Q: The target is the bacterial phosphohistidine phosphatase SixA: MALFLVRHGRSLPEEIDSQRRLSREGITEVECVAAHAQDRGIRVDTIIHSPAARARQTAEIMASYLKPGHDAMEVAGLGPSNSVEAFAGSINENDDIMVVGHLPFLERLCSYLVTGSPDERVVSFRSGTMVCLEKDPARGAWVIRWTLRPDIC

The starting nanobody, numbered sequentially along its chain, is: QVQLVESGGGVVQTGDSLMLSCTVSGHVSKKSQIGWFRQTPRKQREFVAAIGVVPSLKIYGNSVKGRFTVSRDNAKNMVYLRMNSLKPEDTAVYFCAVLGDTISLEIKVDDAAYWGQGTQVTVSS

Modelled complex:
């Protein structure tokens, strides 16, 4: 089982766009990360995203490259301050899931899955970063397998 | 008029399995999340499990994770709850409910728009 955590792309300031949609640079960066994931043969069954427009746009770009079997789906409970324990407890072990969200939630979720504590930073997310985690069934623990950062763009 | 009808309840022994069914009829959005809740004599209704249509994200309450499985048959407008390794603490009236078009990881009783009448599950020791 694989879990893909994606921080939404760079967004416009609220003063320019009240919905804080992705900037042109943010779109380009997310497309680049999505294309690299596609080139590596990454398969995703489901893409979910927080309600924010920037997260939706990021998820839609990811879906256009990775072509999950379903449209990307908005999920409540993936905001910056939501419980990582609640999400971890709800993960479907039969699906490869991509989650598009925000900090600090994504960093805390990685920490929680890898170490058992949300307070032990194990990875840093820039906007547009994708992190792949896999669960080792023999150990019952999650391991970070790789990261894709928009720096490669 | 949306109607939900639960079935499959009954009396079973500790360790048994049971499958509940929920028939959903009427005009319900294909994107609606359907949930299972339960109510014991001593407590308010508590969340058990939920499933959306697309994608098929499955959400479980902590007390049932690993033992219960929710599933959905869109062609038949049916939602199922398979309950394995049943315990006396699982004794309750089980309700299905239509929750809405947005899937939520933090599901509350107040999120339900329509309720079934419930089916009794009793687990003997």
């Amino acid at each position: 089982m694989a879990l893909f955590l994606v921080r939404h792309g760079r967004s416009l300031p609220e003063e320019i766009d009240s919905q804080r949609r992705l900037s042109r640079e943010g779109i380009t960066e997310v497309e680049c990360v999505a294309a690299h994931a596609q080139d590596r043969g990454i398969r995703v069954d489901t893409i979910i995203h927080s309600p924010a427009a920037r997260a939706r746009q990021t998820a839609e770009i990811m879906a256009s490259y990775l072509k999950p079997g379903h449209d990307a789906m908005e999920v409540a409970g993936l905001g910056p301050s939501n419980s990582v324990e609640a999400f971890a407890g709800s993960i479907n072990e039969n699906d490869d899931i991509m989650v598009v969200g925000h900090l600090p939630f994504l960093e805390r979720l990685c920490s929680y899955l890898v170490t058992g504590s949300p307070d032990e930073r194990v990875v840093s997310f820039r906007s547009g970063t994708m992190v792949c985690l896999e669960k080792d069934p023999a150990r019952g623990a999650w391991v970070i397998r790789w990261t894709l950062r928009p720096d490669i763009c | 008029q949306v109607q939900l009808v639960e079935s499959g309840g009954g009396v079973v022994q500790t360790g048994d399995s049971l499958m509940l069914s929920c028939t959903v009829s009427g005009h319900v959005s294909k994107k609606s999340q359907i949930g299972w809740f339960r109510q014991t004599p001593r407590k308010q209704r508590e969340f058990v499990a939920a499933i959306g249509v697309v994608p098929s994200l499955k959400i479980y309450g902590n007390s049932v994770k690993g033992r219960f499985t929710v599933s959905r048959d869109n062609a038949k407008n049916m939602v199922y709850l398979r309950m394995n390794s049943l315990k006396p603490e699982d004794t309750a009236v089980y309700f299905c409910a239509v929750l809405g078009d947005t899937i939520s990881l933090e599901i509350k009783v107040d999120d339900a728009a329509y309720w079934g009448q419930g089916t009794q599950v009793t687990v003997s020791s």

A: All structures and binding effects here are computed estimates, untested by experiment.

Q: The first variant combines the binder substitutions Pro55Gln and Ile59Gln in CDR2 with Ser104Leu in CDR3. Pro55 rests against the target's Thr46 and His70, while Ile59 only grazes its Ser90 and Ser104 its Ala76. What happens?

A: Predicted affinity rises sharply, and this becomes the template for further substitutions. The new side chains make only glancing contacts, but the binder's Ser56 gains a hydrogen bond to target Thr46 and contact with Ile97, and its Leu57 meets target Ile48. Binder Leu105 loses a backbone hydrogen bond with Ala76. CDR2 may be settling into a better position, though no single substitution can be credited.

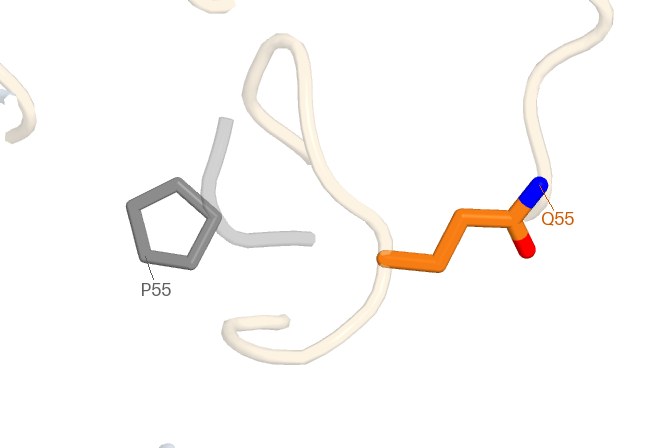
Pro55Gln with the old binder overlaid on the new pose, the old side chain gray and the new orange; target residues, blue in close-ups, are too distant to appear. These views use one predicted model apiece and draw its polar contacts as dashes; the text counts only contacts that most of the models share.

Q: What about Thr102Tyr in CDR3? The threonine hydrogen-bonds to the target's Glu74 and lies against Glu74, Val75 and Ala76.

A: The modelled interaction gets much weaker. Tyrosine only brushes Glu74 and Ala76, and the binder's Ile103 loses a backbone hydrogen bond with Glu74. The ring is probably too bulky to sit close to this strand.

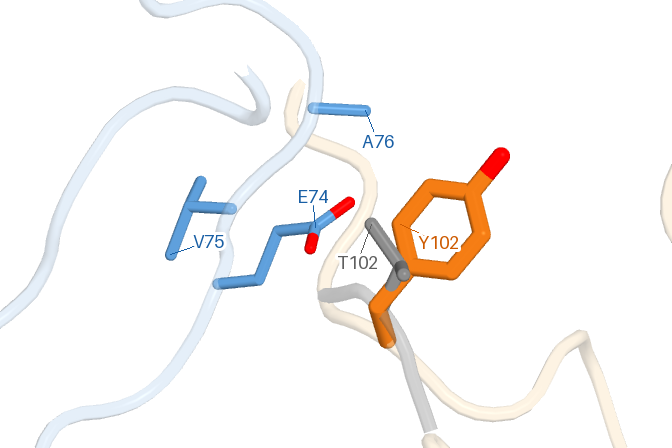
Thr102Tyr with target Glu74, Val75 and Ala76.

Q: In CDR2, Lys58 forms a backbone-to-backbone hydrogen bond with the target's Ser90. How does Lys58Arg fare?

A: Predicted affinity is essentially unchanged, so the template stays. Arginine keeps the same bond, which makes sense for a contact that needs no particular side chain.

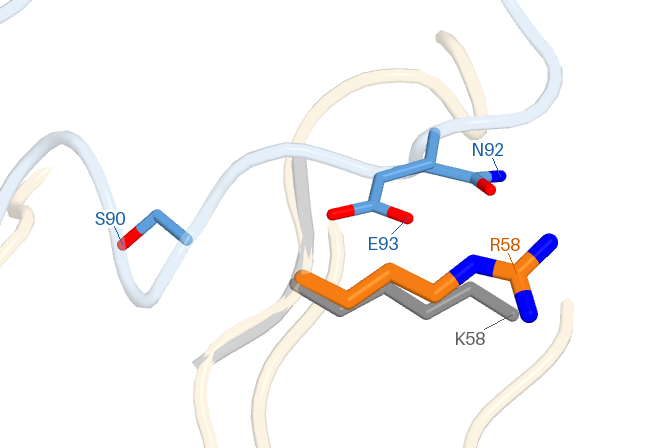
Lys58Arg with target Ser90, Asn92 and Glu93.

Q: Leu105 in CDR3 sits against the target's Val75, Gly77 and Phe87. What does Leu105Tyr do?

A: This variant is far less likely to bind, by the model. It has no reliable pose from which to read contacts. A long ring with a polar tip may not fit this largely nonpolar spot.

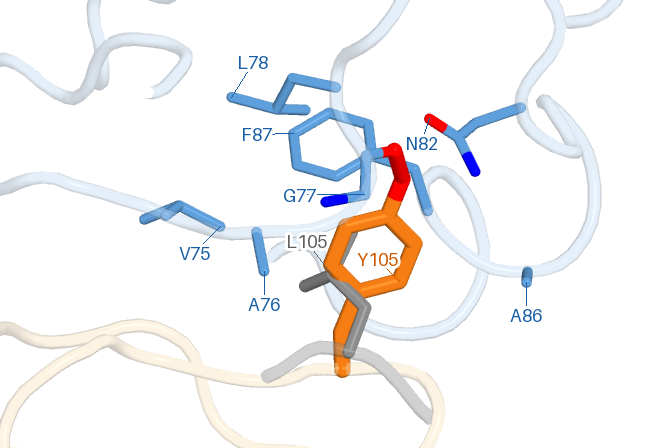
Leu105Tyr amid target residues including Val75, Gly77 and Phe87.

Q: And Val53Thr, Leu57His and Leu105Met together? Val53 touches the target's Met73, Leu57 its Ile48, Ser90 and Ile91, and Leu105 the same patch as before.

A: The trio is predicted to diminish binding greatly, and the model cannot place the binder with confidence. Two hydrophobic contact residues become more polar and a third more flexible, but their effects cannot be separated.

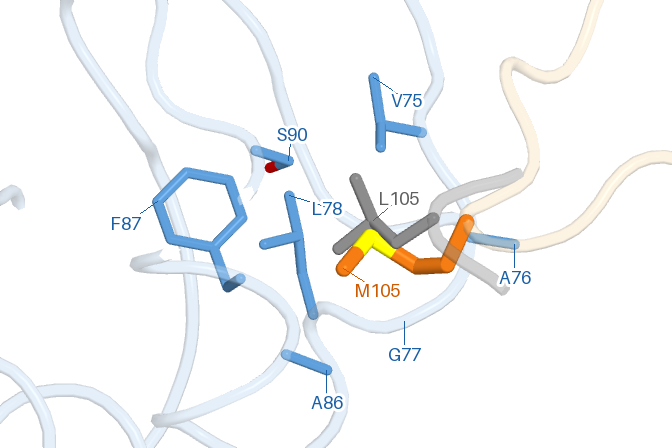
Leu105Met amid target residues including Val75, Gly77 and Phe87.

Q: What about Leu105Ile alone, again replacing the leucine that meets Val75, Gly77 and Phe87?

A: It is predicted to bind more tightly and becomes the template. Isoleucine keeps Val75 and Phe87, exchanges Gly77 for Ala86, and restores the backbone hydrogen bond with the target's Ala76. Side chains that branch close to the backbone favor an extended conformation, which may help that bond form while preserving hydrophobic contact.

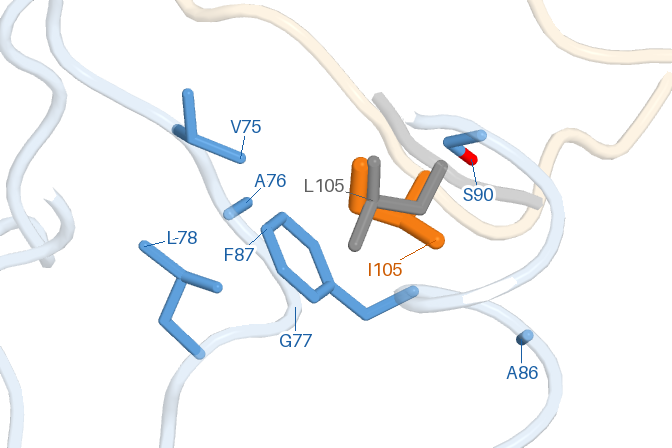
Leu105Ile amid target residues including Val75, Ala76, Ala86 and Phe87.

Q: How does Lys58Arg do on this template, where the lysine still bonds to the target's Ser90 through its backbone?

A: Again, the modelled interaction is about as strong as before, and lysine stays. Arginine adds contact with the target's Asn92 and a salt bridge to Glu93, but the binder's Gln55 and Ser56 lose hydrogen bonds to Asn92 and Thr46, respectively. The gains and losses may cancel.

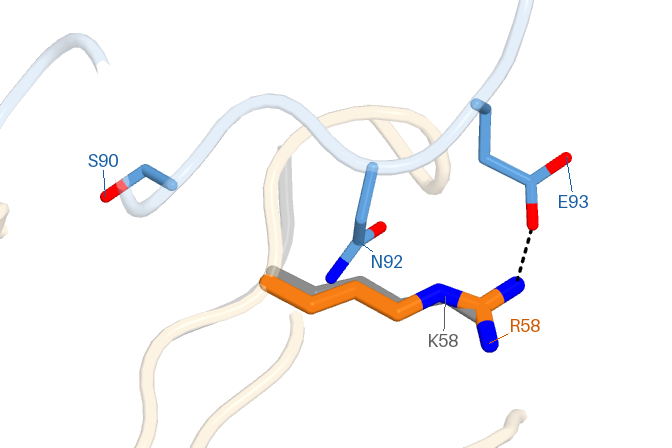
Lys58Arg beside target Ser90, Asn92 and Glu93.

Q: Gln55 has a backbone hydrogen bond to the target's Asn92. What follows from Gln55Val?

A: Predicted affinity rises, and valine is carried into the template. It nestles against the target's Thr46, Ile48 and Met73. The binder's Ser56 loses its hold on Thr46 and a backbone-to-backbone bond with Asn92, though it now rests against Asn92. Covering the nonpolar face of these strands seems to be worth more than the lost polar contacts.

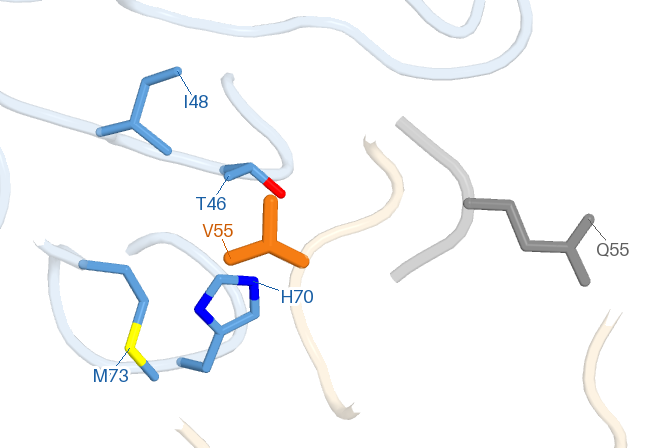
Gln55Val with target Thr46, Ile48, His70 and Met73, the old binder overlaid on the new pose.

Q: Next door, Val54 leans on the target's His70. What about Val54Asp?

A: The variant is predicted to bind much more weakly. Asp54 makes a backbone hydrogen bond to His70, but binder Val55 loses target Ile48 and binder Leu57 loses target Phe87. A charge that prefers water probably unsettles the neighboring hydrophobic contacts.

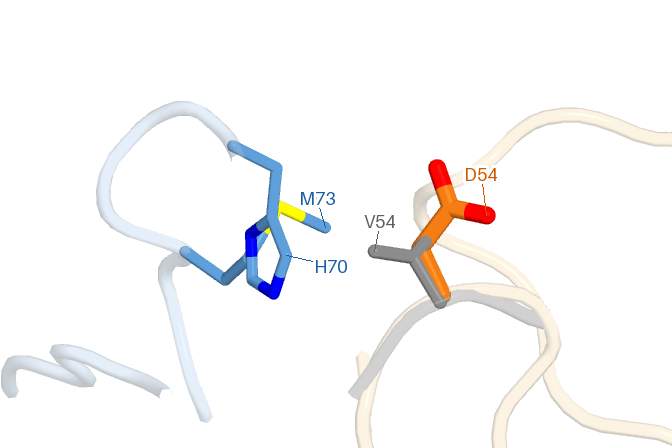
Val54Asp with target His70 and Met73.

Q: Consider Ser56Tyr, Leu57Asn and Ile103Leu together. Ser56 hydrogen-bonds to the target's Asn92 and Asp95, and Leu57 touches its Phe87 and Ser90. Ile103 lies on its Val75 and pairs backbones with Ala76.

A: By the model, binding becomes far less likely, and no dependable pose emerges. Losing the hydrophobic side chain at 57 is a plausible cause, but the other substitutions could contribute.

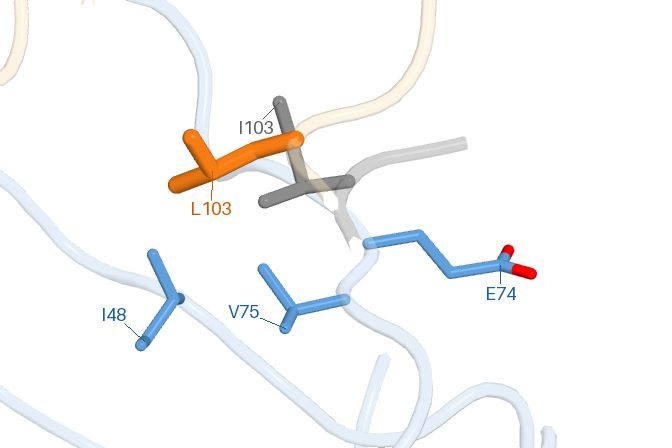
Ile103Leu with target Ile48, Glu74 and Val75.

Q: What about Ser56Arg, Thr102Lys and Ile103Pro? Ser56 and Ile103 have the contacts just described, while Thr102 now only skims the target's Glu74 and Ala76.

A: Predicted affinity falls steeply. Arg56 forms a salt bridge with target Asp95, Lys102 finds no lasting contact, and Pro103 keeps Val75 and the backbone bond with Ala76. The binder's Gln59 loses target Ser90. These modest shifts do not explain so large a drop, although proline might strain CDR3.

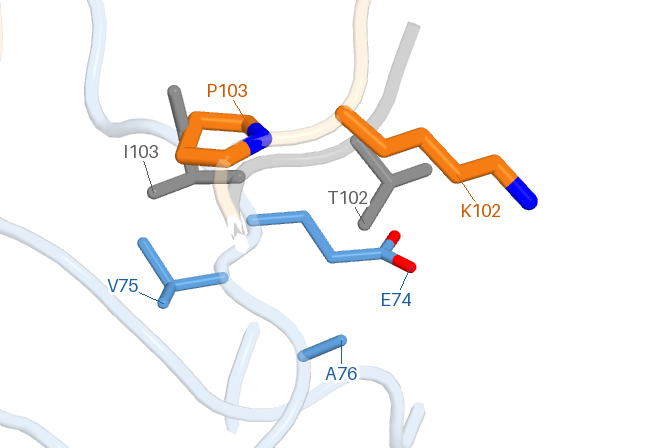
Ile103Pro and Thr102Lys with target Glu74, Val75 and Ala76.

Q: Suppose Ser56Lys alone replaces the serine that bonds to the target's Asn92 and Asp95?

A: The modelled interaction holds roughly steady, so serine stays. Lysine forms a salt bridge with Asp95 but gives up Asn92, apparently an even trade.

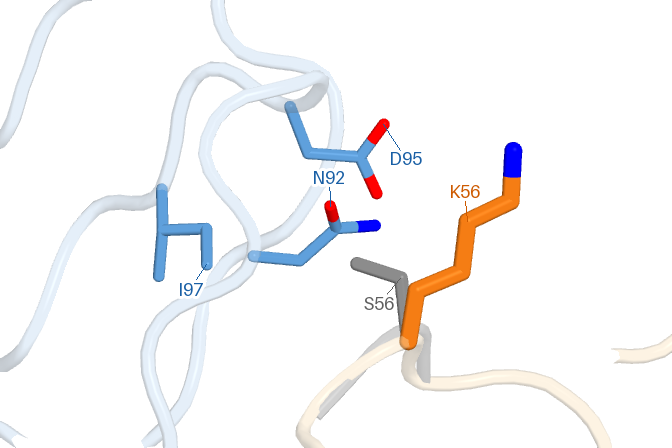
Ser56Lys with target Asn92, Asp95 and Ile97.

Q: And Ser56Tyr alone, in place of that same hydrogen-bonding serine?

A: It makes little difference to predicted affinity and is not kept. Tyrosine lies against the target's Asn92 and Asp95 without the hydrogen bonds, and binder Leu57 loses Phe87. Position 56 seems tolerant, which points to Leu57Asn, Ile103Leu or the combination as the trouble in the earlier variant containing this tyrosine.

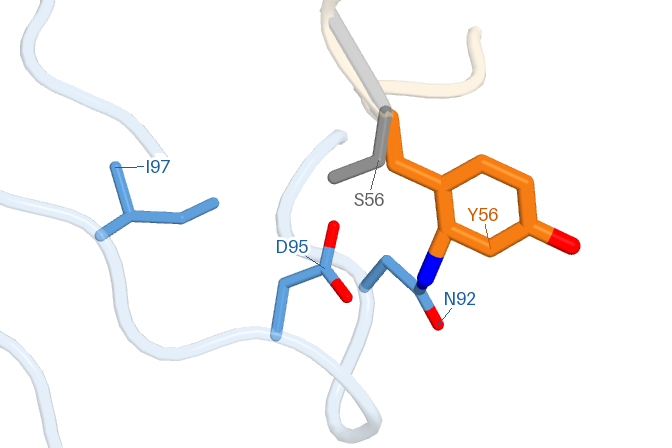
Ser56Tyr with target Asn92, Asp95 and Ile97.

Q: What does Thr102Asp do, given the threonine's faint contact with the target's Glu74 and Ala76?

A: It is predicted to diminish binding. Aspartate makes no stable contact and may be repelled by Glu74. Charge cannot be the whole story at this position, since neutral tyrosine also fares poorly.

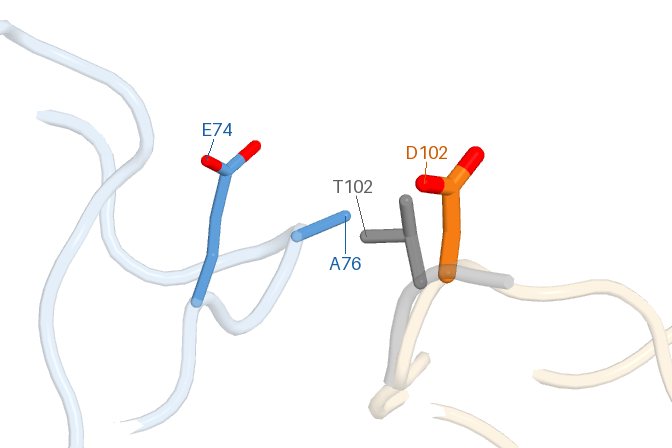
Thr102Asp with target Glu74 and Ala76.

Q: How about Ser56Gly, Leu57Ile and Leu104His? Ser56 bonds to the target's Asn92 and Asp95, Leu57 meets its Phe87 and Ser90, and Leu104 grazes its Ala76.

A: The modelled interaction gets weaker. His104 settles against Ala76, but Gly56 retains only the backbone bond to Asn92, and Ile57 keeps Ser90 without reaching Phe87. Binder Gln59 also loses Ser90. A looser CDR2 may be responsible, though no one substitution can be blamed.

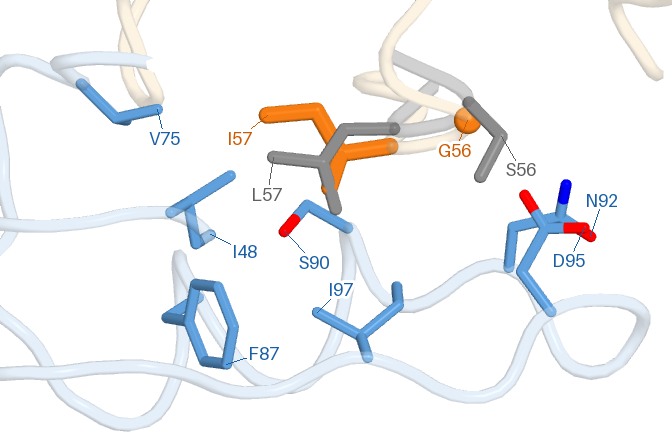
Leu57Ile and Ser56Gly amid target residues including Phe87, Ser90, Asn92 and Asp95.

Q: Gln59 rests on the target's Ser90. What happens with Gln59Leu?

A: Predicted affinity falls. Leucine still touches Ser90, while binder Ser56 no longer rests against Asn92 and binder Ile103 gains Met73. The contacts offer no clear explanation, though a polar side chain may better suit a spot beside serine.

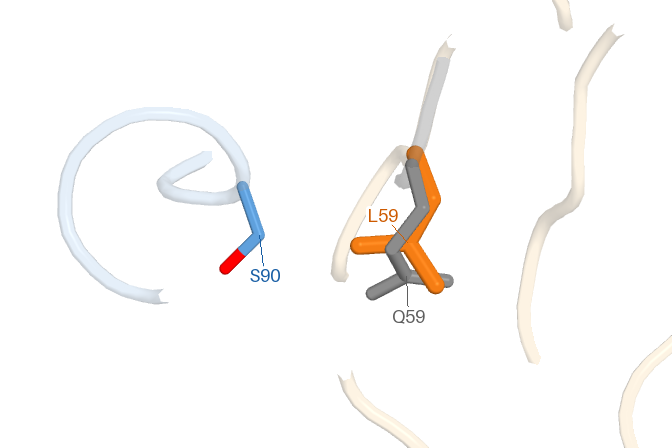
Gln59Leu with target Ser90.

Q: And Leu57Glu, replacing the leucine against the target's Phe87 and Ser90?

A: The variant is much less likely to bind, by the model, and has no trustworthy pose. Burying a carboxylate beside Phe87 would probably be costly. This fits the large losses in the combinations that put histidine or asparagine here.

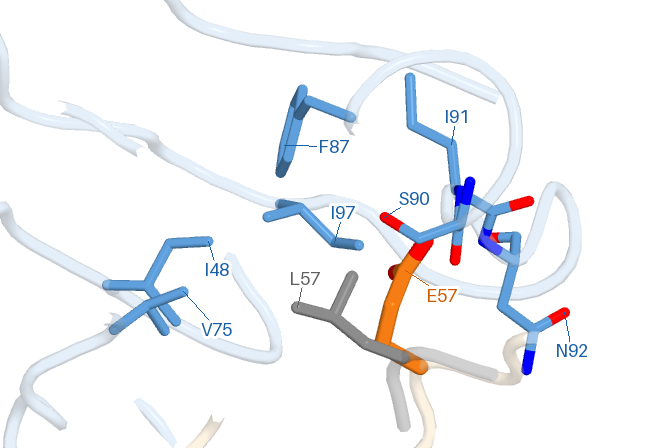
Leu57Glu overlaid on the earlier design's pose, amid target residues including Ile48, Phe87, Ser90 and Ile91.

Q: Which design comes out best overall?

A: The template carrying Pro55Val, Ile59Gln, Ser104Leu and Leu105Ile is predicted to bind far more tightly than the start, with a confidently modelled interface: QVQLVESGGGVVQTGDSLMLSCTVSGHVSKKSQIGWFRQTPRKQREFVAAIGVVVSLKQYGNSVKGRFTVSRDNAKNMVYLRMNSLKPEDTAVYFCAVLGDTILIEIKVDDAAYWGQGTQVTVSS

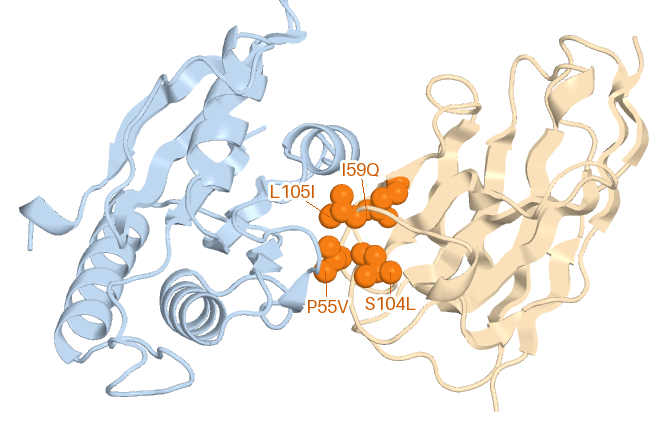
The final complex, with the target pale blue, the binder pale orange and side chains that differ from the start as orange spheres.

Q: What does this target want from a binder?

A: The predictions favor branched hydrophobic side chains on both loops, supported by backbone hydrogen bonds. In CDR2, Val54 meets the target's His70, Val55 covers its Thr46, Ile48 and Met73, and Leu57 reaches its Phe87. In CDR3, Ile103 and Ile105 lie on target Val75 and pair backbones with Ala76, with Ile105 also touching Ala86 and Phe87.

Around this core, the model prefers threonine at binder position 102 and glutamine over leucine at 59. It accepts serine, lysine or tyrosine at 56, and lysine or arginine at 58, whose backbone bonds to target Ser90. New salt bridges from those two positions bring no clear predicted gain. The predictions argue against acidic residues at 54, 57 and 102, and against tyrosine at 102 or 105.